Student: A tryptophan sits on a strand near the start of ParE, a bacterial plasmid stabilization protein, and the site here takes in that strand and the neighbouring helices.

The target is: MARYWLSAAAQADIIDILARTQERFGVDARHRYEALIVAAIRDIAENPIRPGAPERPELGAGTRSWHLRHSRDRARTDTGTVRRPRHLIVFRTNASDIVEIGRVLHDAMELARHRPTESDWS

The starting nanobody is: AVQLQASGGGFVQPGGSLRLSCAASGFAVSLLDRGWFRQAPGKEREFVSYIDWLFGNTYYEDSVKGRFTISRDNSKNTVYLQMNSLRAEDTATYYCAAGWDIYNPGTDWSYWGQGTQVTVSS

Predicted complex (target, then binder):
């Protein structure tokens, strides 16, 4: 069974992303983006070192990222898929092989300024 | 804001069946695990069943295993509890709940519905 954990910062990131998506583009767009985030977490939890998840040492030792675009085709809803995913997940794997998701950030951000803090990982 | 609305309770004879429903609304509901709990008068609330929303894995408290089935309808953000072979000791208020990453230490069931009454009597 795949195991993962969402930090409080990552939970807040997801809520903000979905709220903004619904506010700007409506309920169907929010549903599509929510399904995309779900598929991305599933993809990472099943294989955290998969192709498309580069190491990001500037964000912390053992840290990787996964751009949501890589999960796009596995995240269909009644209204289709997200056309232009704009976020990435910042994560690492702990000593027990649990995937820890630290942040979900817009791909235009300066990632080092928004990296997970050590308290985010605990 | 996540809101949970449980329904489907009622009166039933021993050996009968009921199906409970819990509809969720709000952001990130597709990332929340869903569970059923119950509380008989004068007793502590007890766990009944849960479903890992991302992976669809299910778990049951031993006394209901084989009699109760948790299932989901992702398109309606609704979880169901099919209760078969009901016994007098199943009489309780049944609550649905949602939470982040139930497998992890420190994970809490953050959101609770109002509950629906199930009464099993001859």
């Amino acid at each position: 069974m795949a195991r993962y954990w969402l930090s409080a910062a990552a939970q807040a990131d997801i809520i903000d992303i979905l709220a903004r998506t619904q506010e700007r583009f409506g309920v169907d767009a929010r549903h599509r983006y929510e399904a995309l985030i779900v598929a991305a977490i599933r993809d990472i939890a099943e294989n955290p070192i998969r192709p498309g998840a580069p190491e990001r040492p500037e964000l912390g030792a053992g840290t990787r990222s996964w751009h949501l675009r890589h999960s796009r085709d596995r995240a269909r809803t009644d209204t289709g898929t997200v056309r232009r995913p704009r976020h990435l997940i910042v994560f690492r794997t702990n000593a027990s092989d649990i995937v820890e998701i630290g942040r979900v950030l817009h791909d235009a951000m300066e990632l080092a300024r928004h990296r997970p803090t050590e308290s985010d990982w605990s | 804001a996540v809101q949970l609305q449980a329904s489907g309770g009622g009166f039933v004879q021993p050996g009968g069946s009921l199906r409970l429903s819990c509809a969720a609304s709000g952001f990130a509901v597709s990332l929340l695990d869903r569970g059923w709990f119950r509380q008989a008068p004068g007793k502590e609330r007890e766990f009944v069943s849960y479903i890992d929303w991302l992976f669809g894995n299910t778990y049951y408290e031993d006394s209901v295993k084989g009699r109760f089935t948790i299932s989901r309808d992702n398109s309606k953000n609704t979880v169901y509890l099919q209760m078969n072979s009901l016994r007098a000791e199943d009489t309780a208020t049944y609550y649905c709940a949602a939470g982040w990453d139930i497998y992890n230490p420190g994970t809490d069931w953050s959101y609770w519905g109002q509950g629906t009454q199930v009464t099993v009597s001859s």

Numbering runs sequentially along each chain, with no antibody scheme. What does F27→R in the binder's CDR1 loop do?

Tutor: Every structure and outcome here comes from computation, not from measurement. F27→R is predicted to bind more weakly than the start. Neither design can be placed reliably on ParE, so contacts cannot explain why. F27 stays.

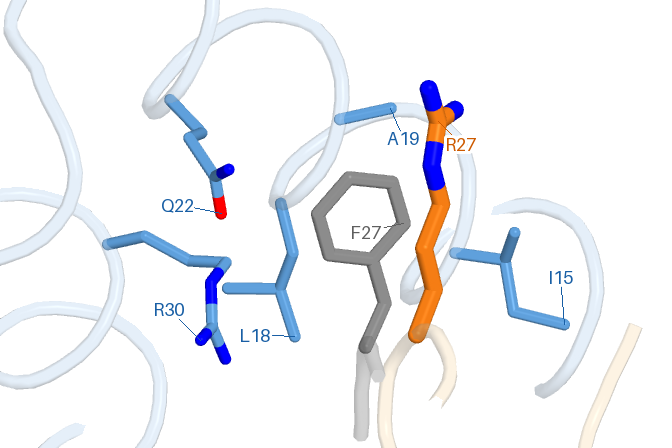
F27→R, with the old side chain in gray, the new one in orange, and target residues I15, L18, A19, Q22 and R30 in blue. Dashes in these pictures mark polar contacts in a single prediction; the text goes by what most predictions agree on, which may be fewer bonds.

Student: What about L54→E in CDR2?

Tutor: It also underperforms the start in silico, so L54 stays. The mutation trades a hydrophobic side chain for a charged one, but the binder's placement is still too uncertain to say what either touches.

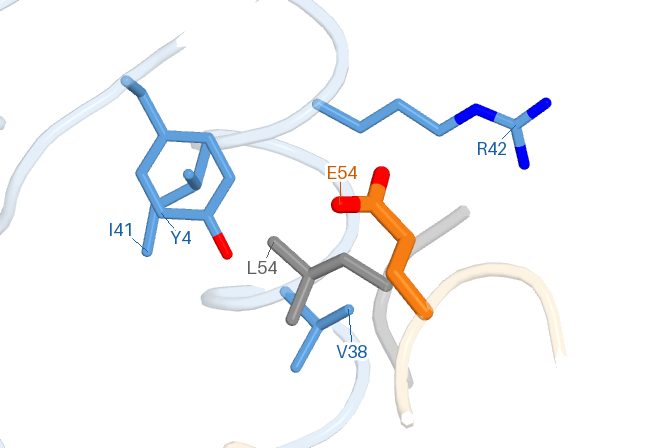
L54→E, with target residues Y4, V38, I41 and R42.

Student: And Y103→R in CDR3?

Tutor: This variant is predicted to bind far more tightly and becomes the best design so far. The complex now has a well-defined arrangement, with binder R103 lying against that strand tryptophan, target W5. Arginine often stacks on aromatic rings, but the tyrosine's contacts are unknown, and the gain may owe more to removing it than to adding arginine.

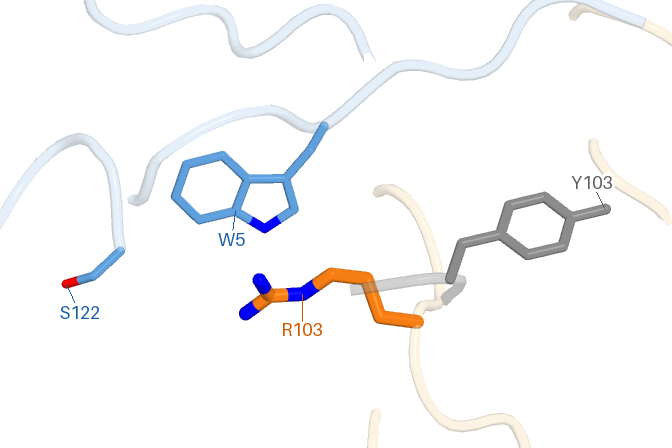
Y103→R, with the old binder laid onto the new pose and target residues W5 and S122 drawn.

Student: With R103 in place, how does D52→E in CDR2 fare?

Tutor: It outperforms the best design so far in silico and is carried forward. Binder D52 has no consistent contact with ParE, while the longer E52 just grazes target M1 and A2. So faint a contact hardly explains the gain.

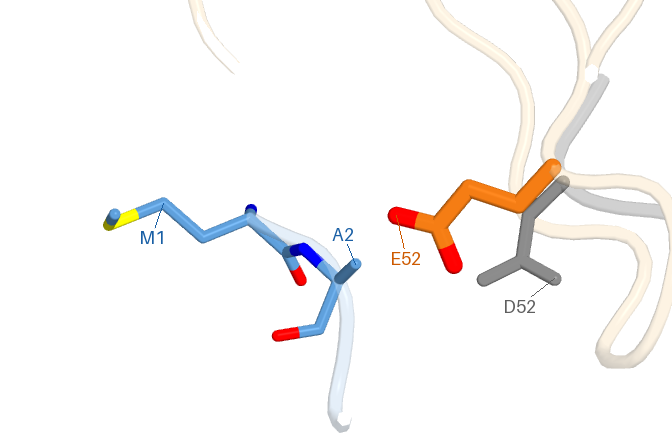
D52→E, with target residues M1 and A2.

Student: What happens with D101→N in CDR3?

Tutor: Predicted binding tightens, and N101 is kept. Both the old and new residues rest against target W5 and L6 and hydrogen-bond to the L6 backbone. Asparagine has nearly the shape of aspartate without the charge, so it may be easier to bury beside those nonpolar side chains. Elsewhere, binder F27 now meets target L18, and binder L31 reaches target I41.

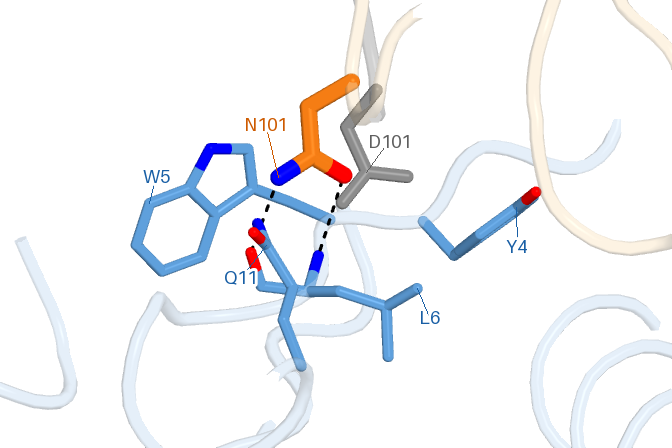
D101→N, with target residues Y4, W5, L6 and Q11.

Student: How about A28→G + D33→N, both in CDR1?

Tutor: The pair is predicted to bind more tightly, so both join the best design so far. Binder position 28 hydrogen-bonds to target E34 through its backbone before and after, and position 33 makes no lasting contact either way. A hydrogen bond appears between binder W100 and target Q11. This variant alone cannot tell us which mutation matters.

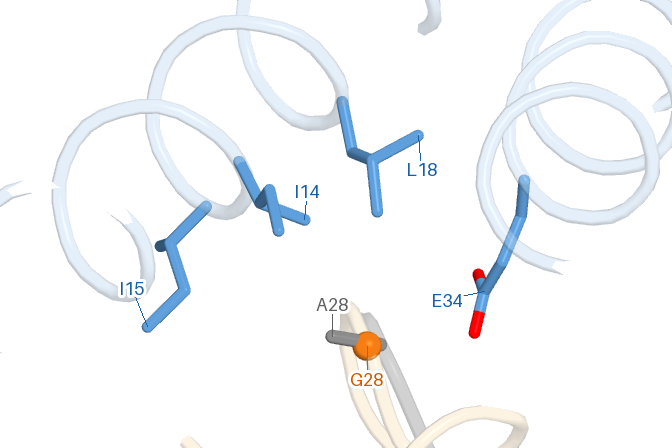
A28→G, with target residues I14, I15, L18 and E34.

Student: What does F27→A + R103→S do, changing CDR1 and CDR3 together?

Tutor: It performs about the same in silico, and neither mutation is kept. Binder F27 spreads across target L18, A19, Q22 and R30, whereas alanine reaches only R30. Binder S103 lets go of target W5, and binder L31 shifts from target I41 to I37. Both large side chains seem dispensable here, despite their contacts.

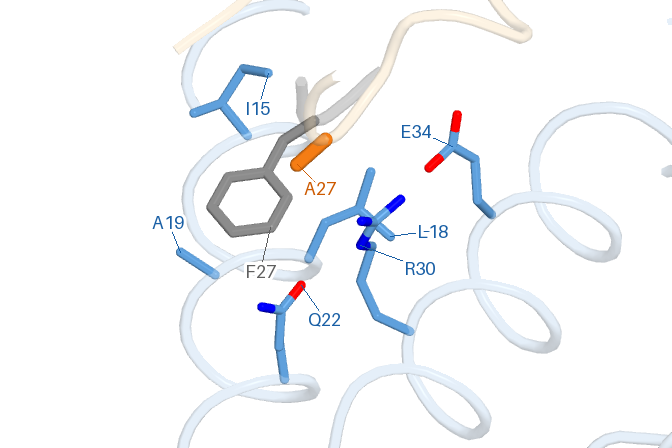
F27→A, with target residues including L18, A19, Q22 and R30.

Student: And L31→A in CDR1?

Tutor: That variant is predicted to bind more weakly, so L31 stays. The leucine nestles among target I14, V38 and I41, a hydrophobic patch on the helices, while alanine only brushes target Y4 and V38. CDR2 contacts change too: binder W53 engages those two residues, as binder L54 loses target V38 and binder F55 loses target Y4. Alanine probably leaves the patch underfilled.

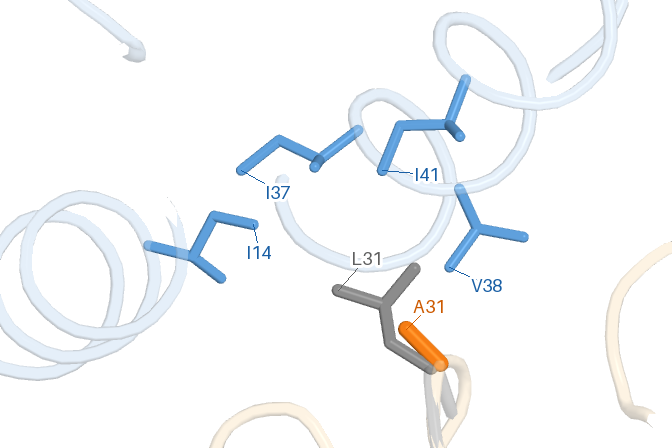
L31→A, with target residues I14, I37, V38 and I41.

Student: What about S30→G + G99→A, in CDR1 and CDR3?

Tutor: Predicted binding is essentially unchanged, and the pair is not adopted. Binder S30 lies against target E34 and hydrogen-bonds to it through both side chain and backbone. Glycine keeps only the backbone bond, which suggests the hydroxyl is optional. Binder position 99 has no stable contact in either form.

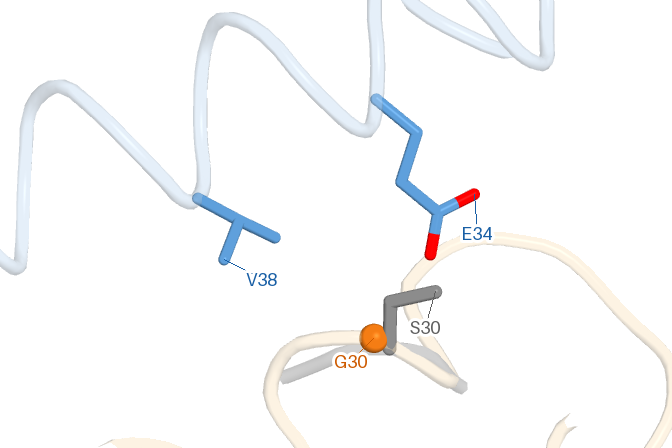
S30→G, with target residues E34 and V38.

Student: How does R103→V do by itself?

Tutor: It comes out about level in silico, so R103 remains. Valine gives up the contact with target W5 at no evident cost. That supports reading the earlier large gain as the removal of an unsuitable tyrosine, although mutations added since may also make arginine less necessary.

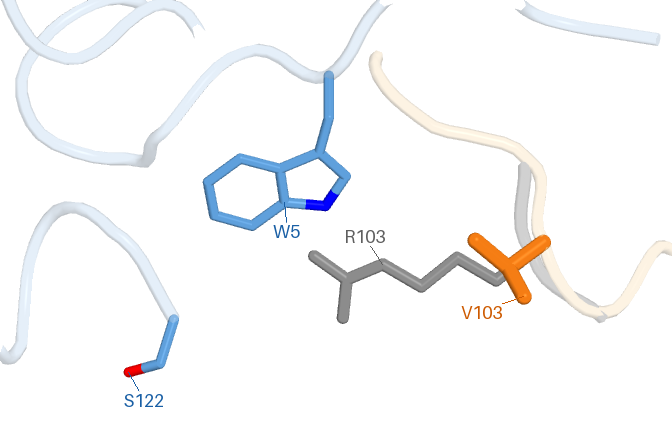
R103→V, with target residues W5 and S122.

Student: What comes of F27→V + L31→Y in CDR1?

Tutor: Weaker predicted binding, and both are set aside. Binder V27 touches target I15 and L18 in place of phenylalanine's broader footprint. Binder Y31 loses target I41 but contacts I14, L18, E34, I37 and V38, and hydrogen-bonds to the E34 backbone. Binder E52 and W53 also gain contacts with target Y4. However, the backbone of binder G28, V29 and S30 loses its hydrogen bonds to target E34. The bulky tyrosine may push the loop out of position, though the mutations' effects cannot be separated.

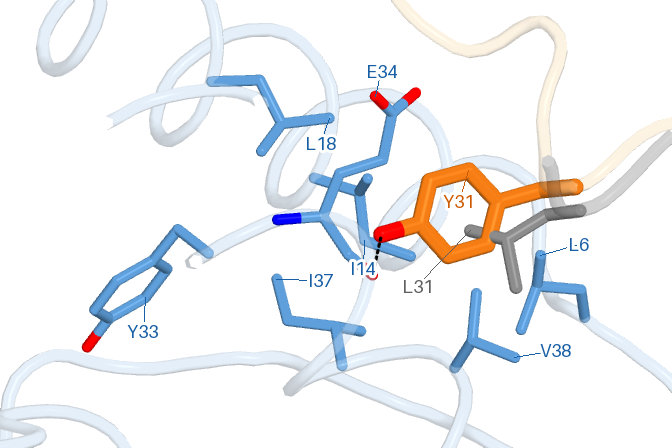
L31→Y, with target residues including I14, L18, E34, I37 and V38.

Student: And L31→N?

Tutor: It is predicted to bind far more weakly, so leucine stays. Binder N31 merely skims target I14, E34, I37 and V38, where leucine fits closely against I14, V38 and I41. Binder W100 picks up target I14, evidently without compensating. Asparagine is close to leucine in size, so its polar amide is the likely problem on this greasy surface.

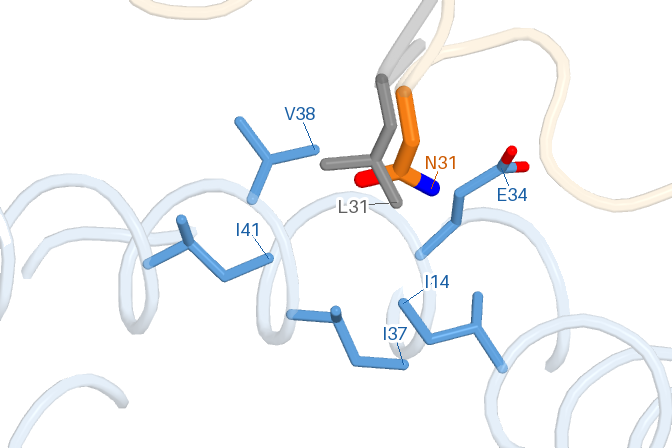
L31→N, with target residues I14, E34, I37, V38 and I41.

Student: What does G28→A, restoring the starting residue, do?

Tutor: It makes little difference in silico, and G28 is retained. The backbone bond to target E34 survives, although binder F27 loses target L18 and binder L31 loses target I41. Since this variant still carries N33, D33→N looks the likelier source of that pair's earlier gain, for reasons the contacts do not reveal.

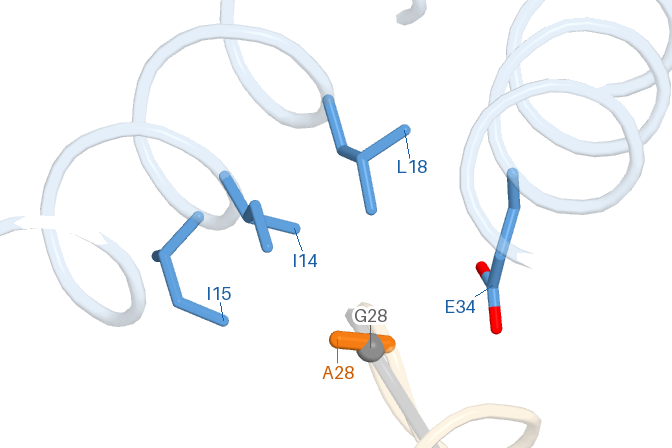
G28→A, with target residues I14, I15, L18 and E34.

Student: How about S30→Y + F55→H, in CDR1 and CDR2?

Tutor: This variant underperforms the best design so far in silico and is dropped. Binder Y30 loses serine's side-chain hydrogen bond to target E34 but keeps the backbone bond and close contact. Binder F55 lies among target A2, Y4, R42, A45 and E46, whereas histidine touches only M1 and hydrogen-bonds to the A2 backbone. Binder L54 also loses target V38, while binder L31 gains target L6. Losing the phenylalanine's packing is a plausible cause, but the tyrosine could contribute.

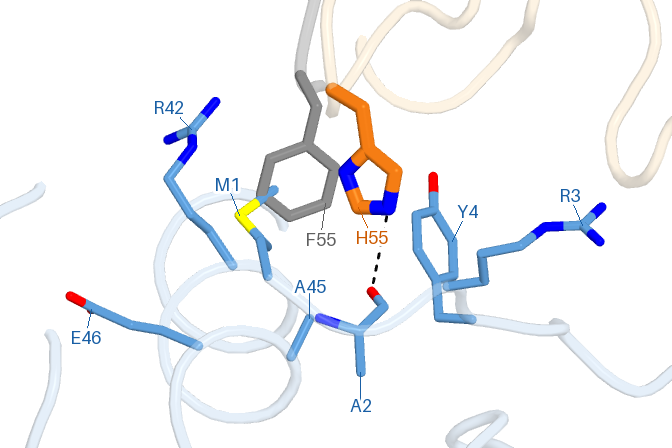
F55→H, with target residues including M1, A2, Y4, R42, A45 and E46.

Student: And E52→D, back to the starting residue?

Tutor: Predicted binding holds about steady, so E52 stays. Aspartate loses only a glancing contact with target M1. Glutamate's earlier advantage apparently depends on the surrounding sequence.

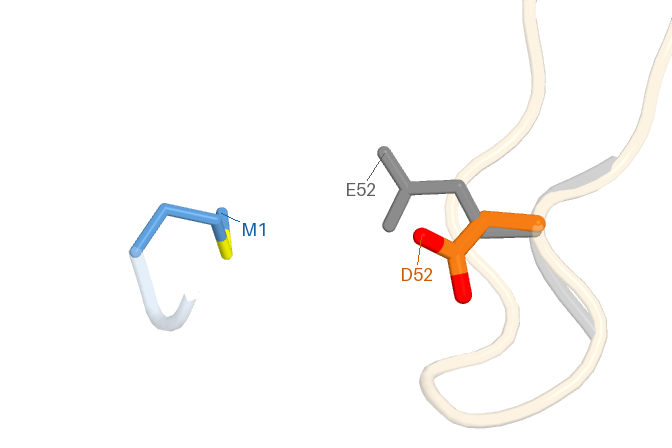
E52→D, with target residue M1.

Student: Which design ranks highest overall?

Tutor: The one carrying A28→G + D33→N + D52→E + D101→N + Y103→R. It is predicted to bind far more tightly than the start, with a confidently modelled interface.

Its sequence is: AVQLQASGGGFVQPGGSLRLSCAASGFGVSLLNRGWFRQAPGKEREFVSYIEWLFGNTYYEDSVKGRFTISRDNSKNTVYLQMNSLRAEDTATYYCAAGWNIRNPGTDWSYWGQGTQVTVSS

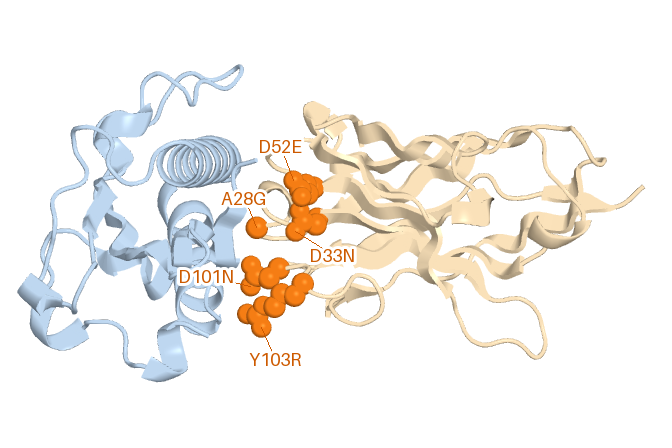
The whole final complex, with the target in pale blue, the binder in pale orange, and side chains that differ from the start as orange spheres.

Student: So what does this target want from a binder?

Tutor: The predictions favor a medium-sized hydrophobic side chain at binder position 31, with leucine fitting against target I14, V38 and I41. Beside it, they favor a backbone at binder positions 28 to 30 that can hydrogen-bond to target E34, which small residues allow.

In CDR2, hydrophobic L54 and aromatic F55 cover target Y4 and the adjacent helix. In CDR3, W100 meets target L6, Q11 and I15, though no variant tests it, and neutral asparagine is preferred to aspartate at binder position 101, against the target strand. Binder position 103 accepts arginine or smaller residues, and position 27 seems not to need its ring.

The predictions disfavor a tiny or polar residue at binder position 31, and combinations that pull CDR1 off target E34 or give up the packing of binder F55. In the starting sequence, they also argue against arginine at 27, glutamate at 54 and tyrosine at 103.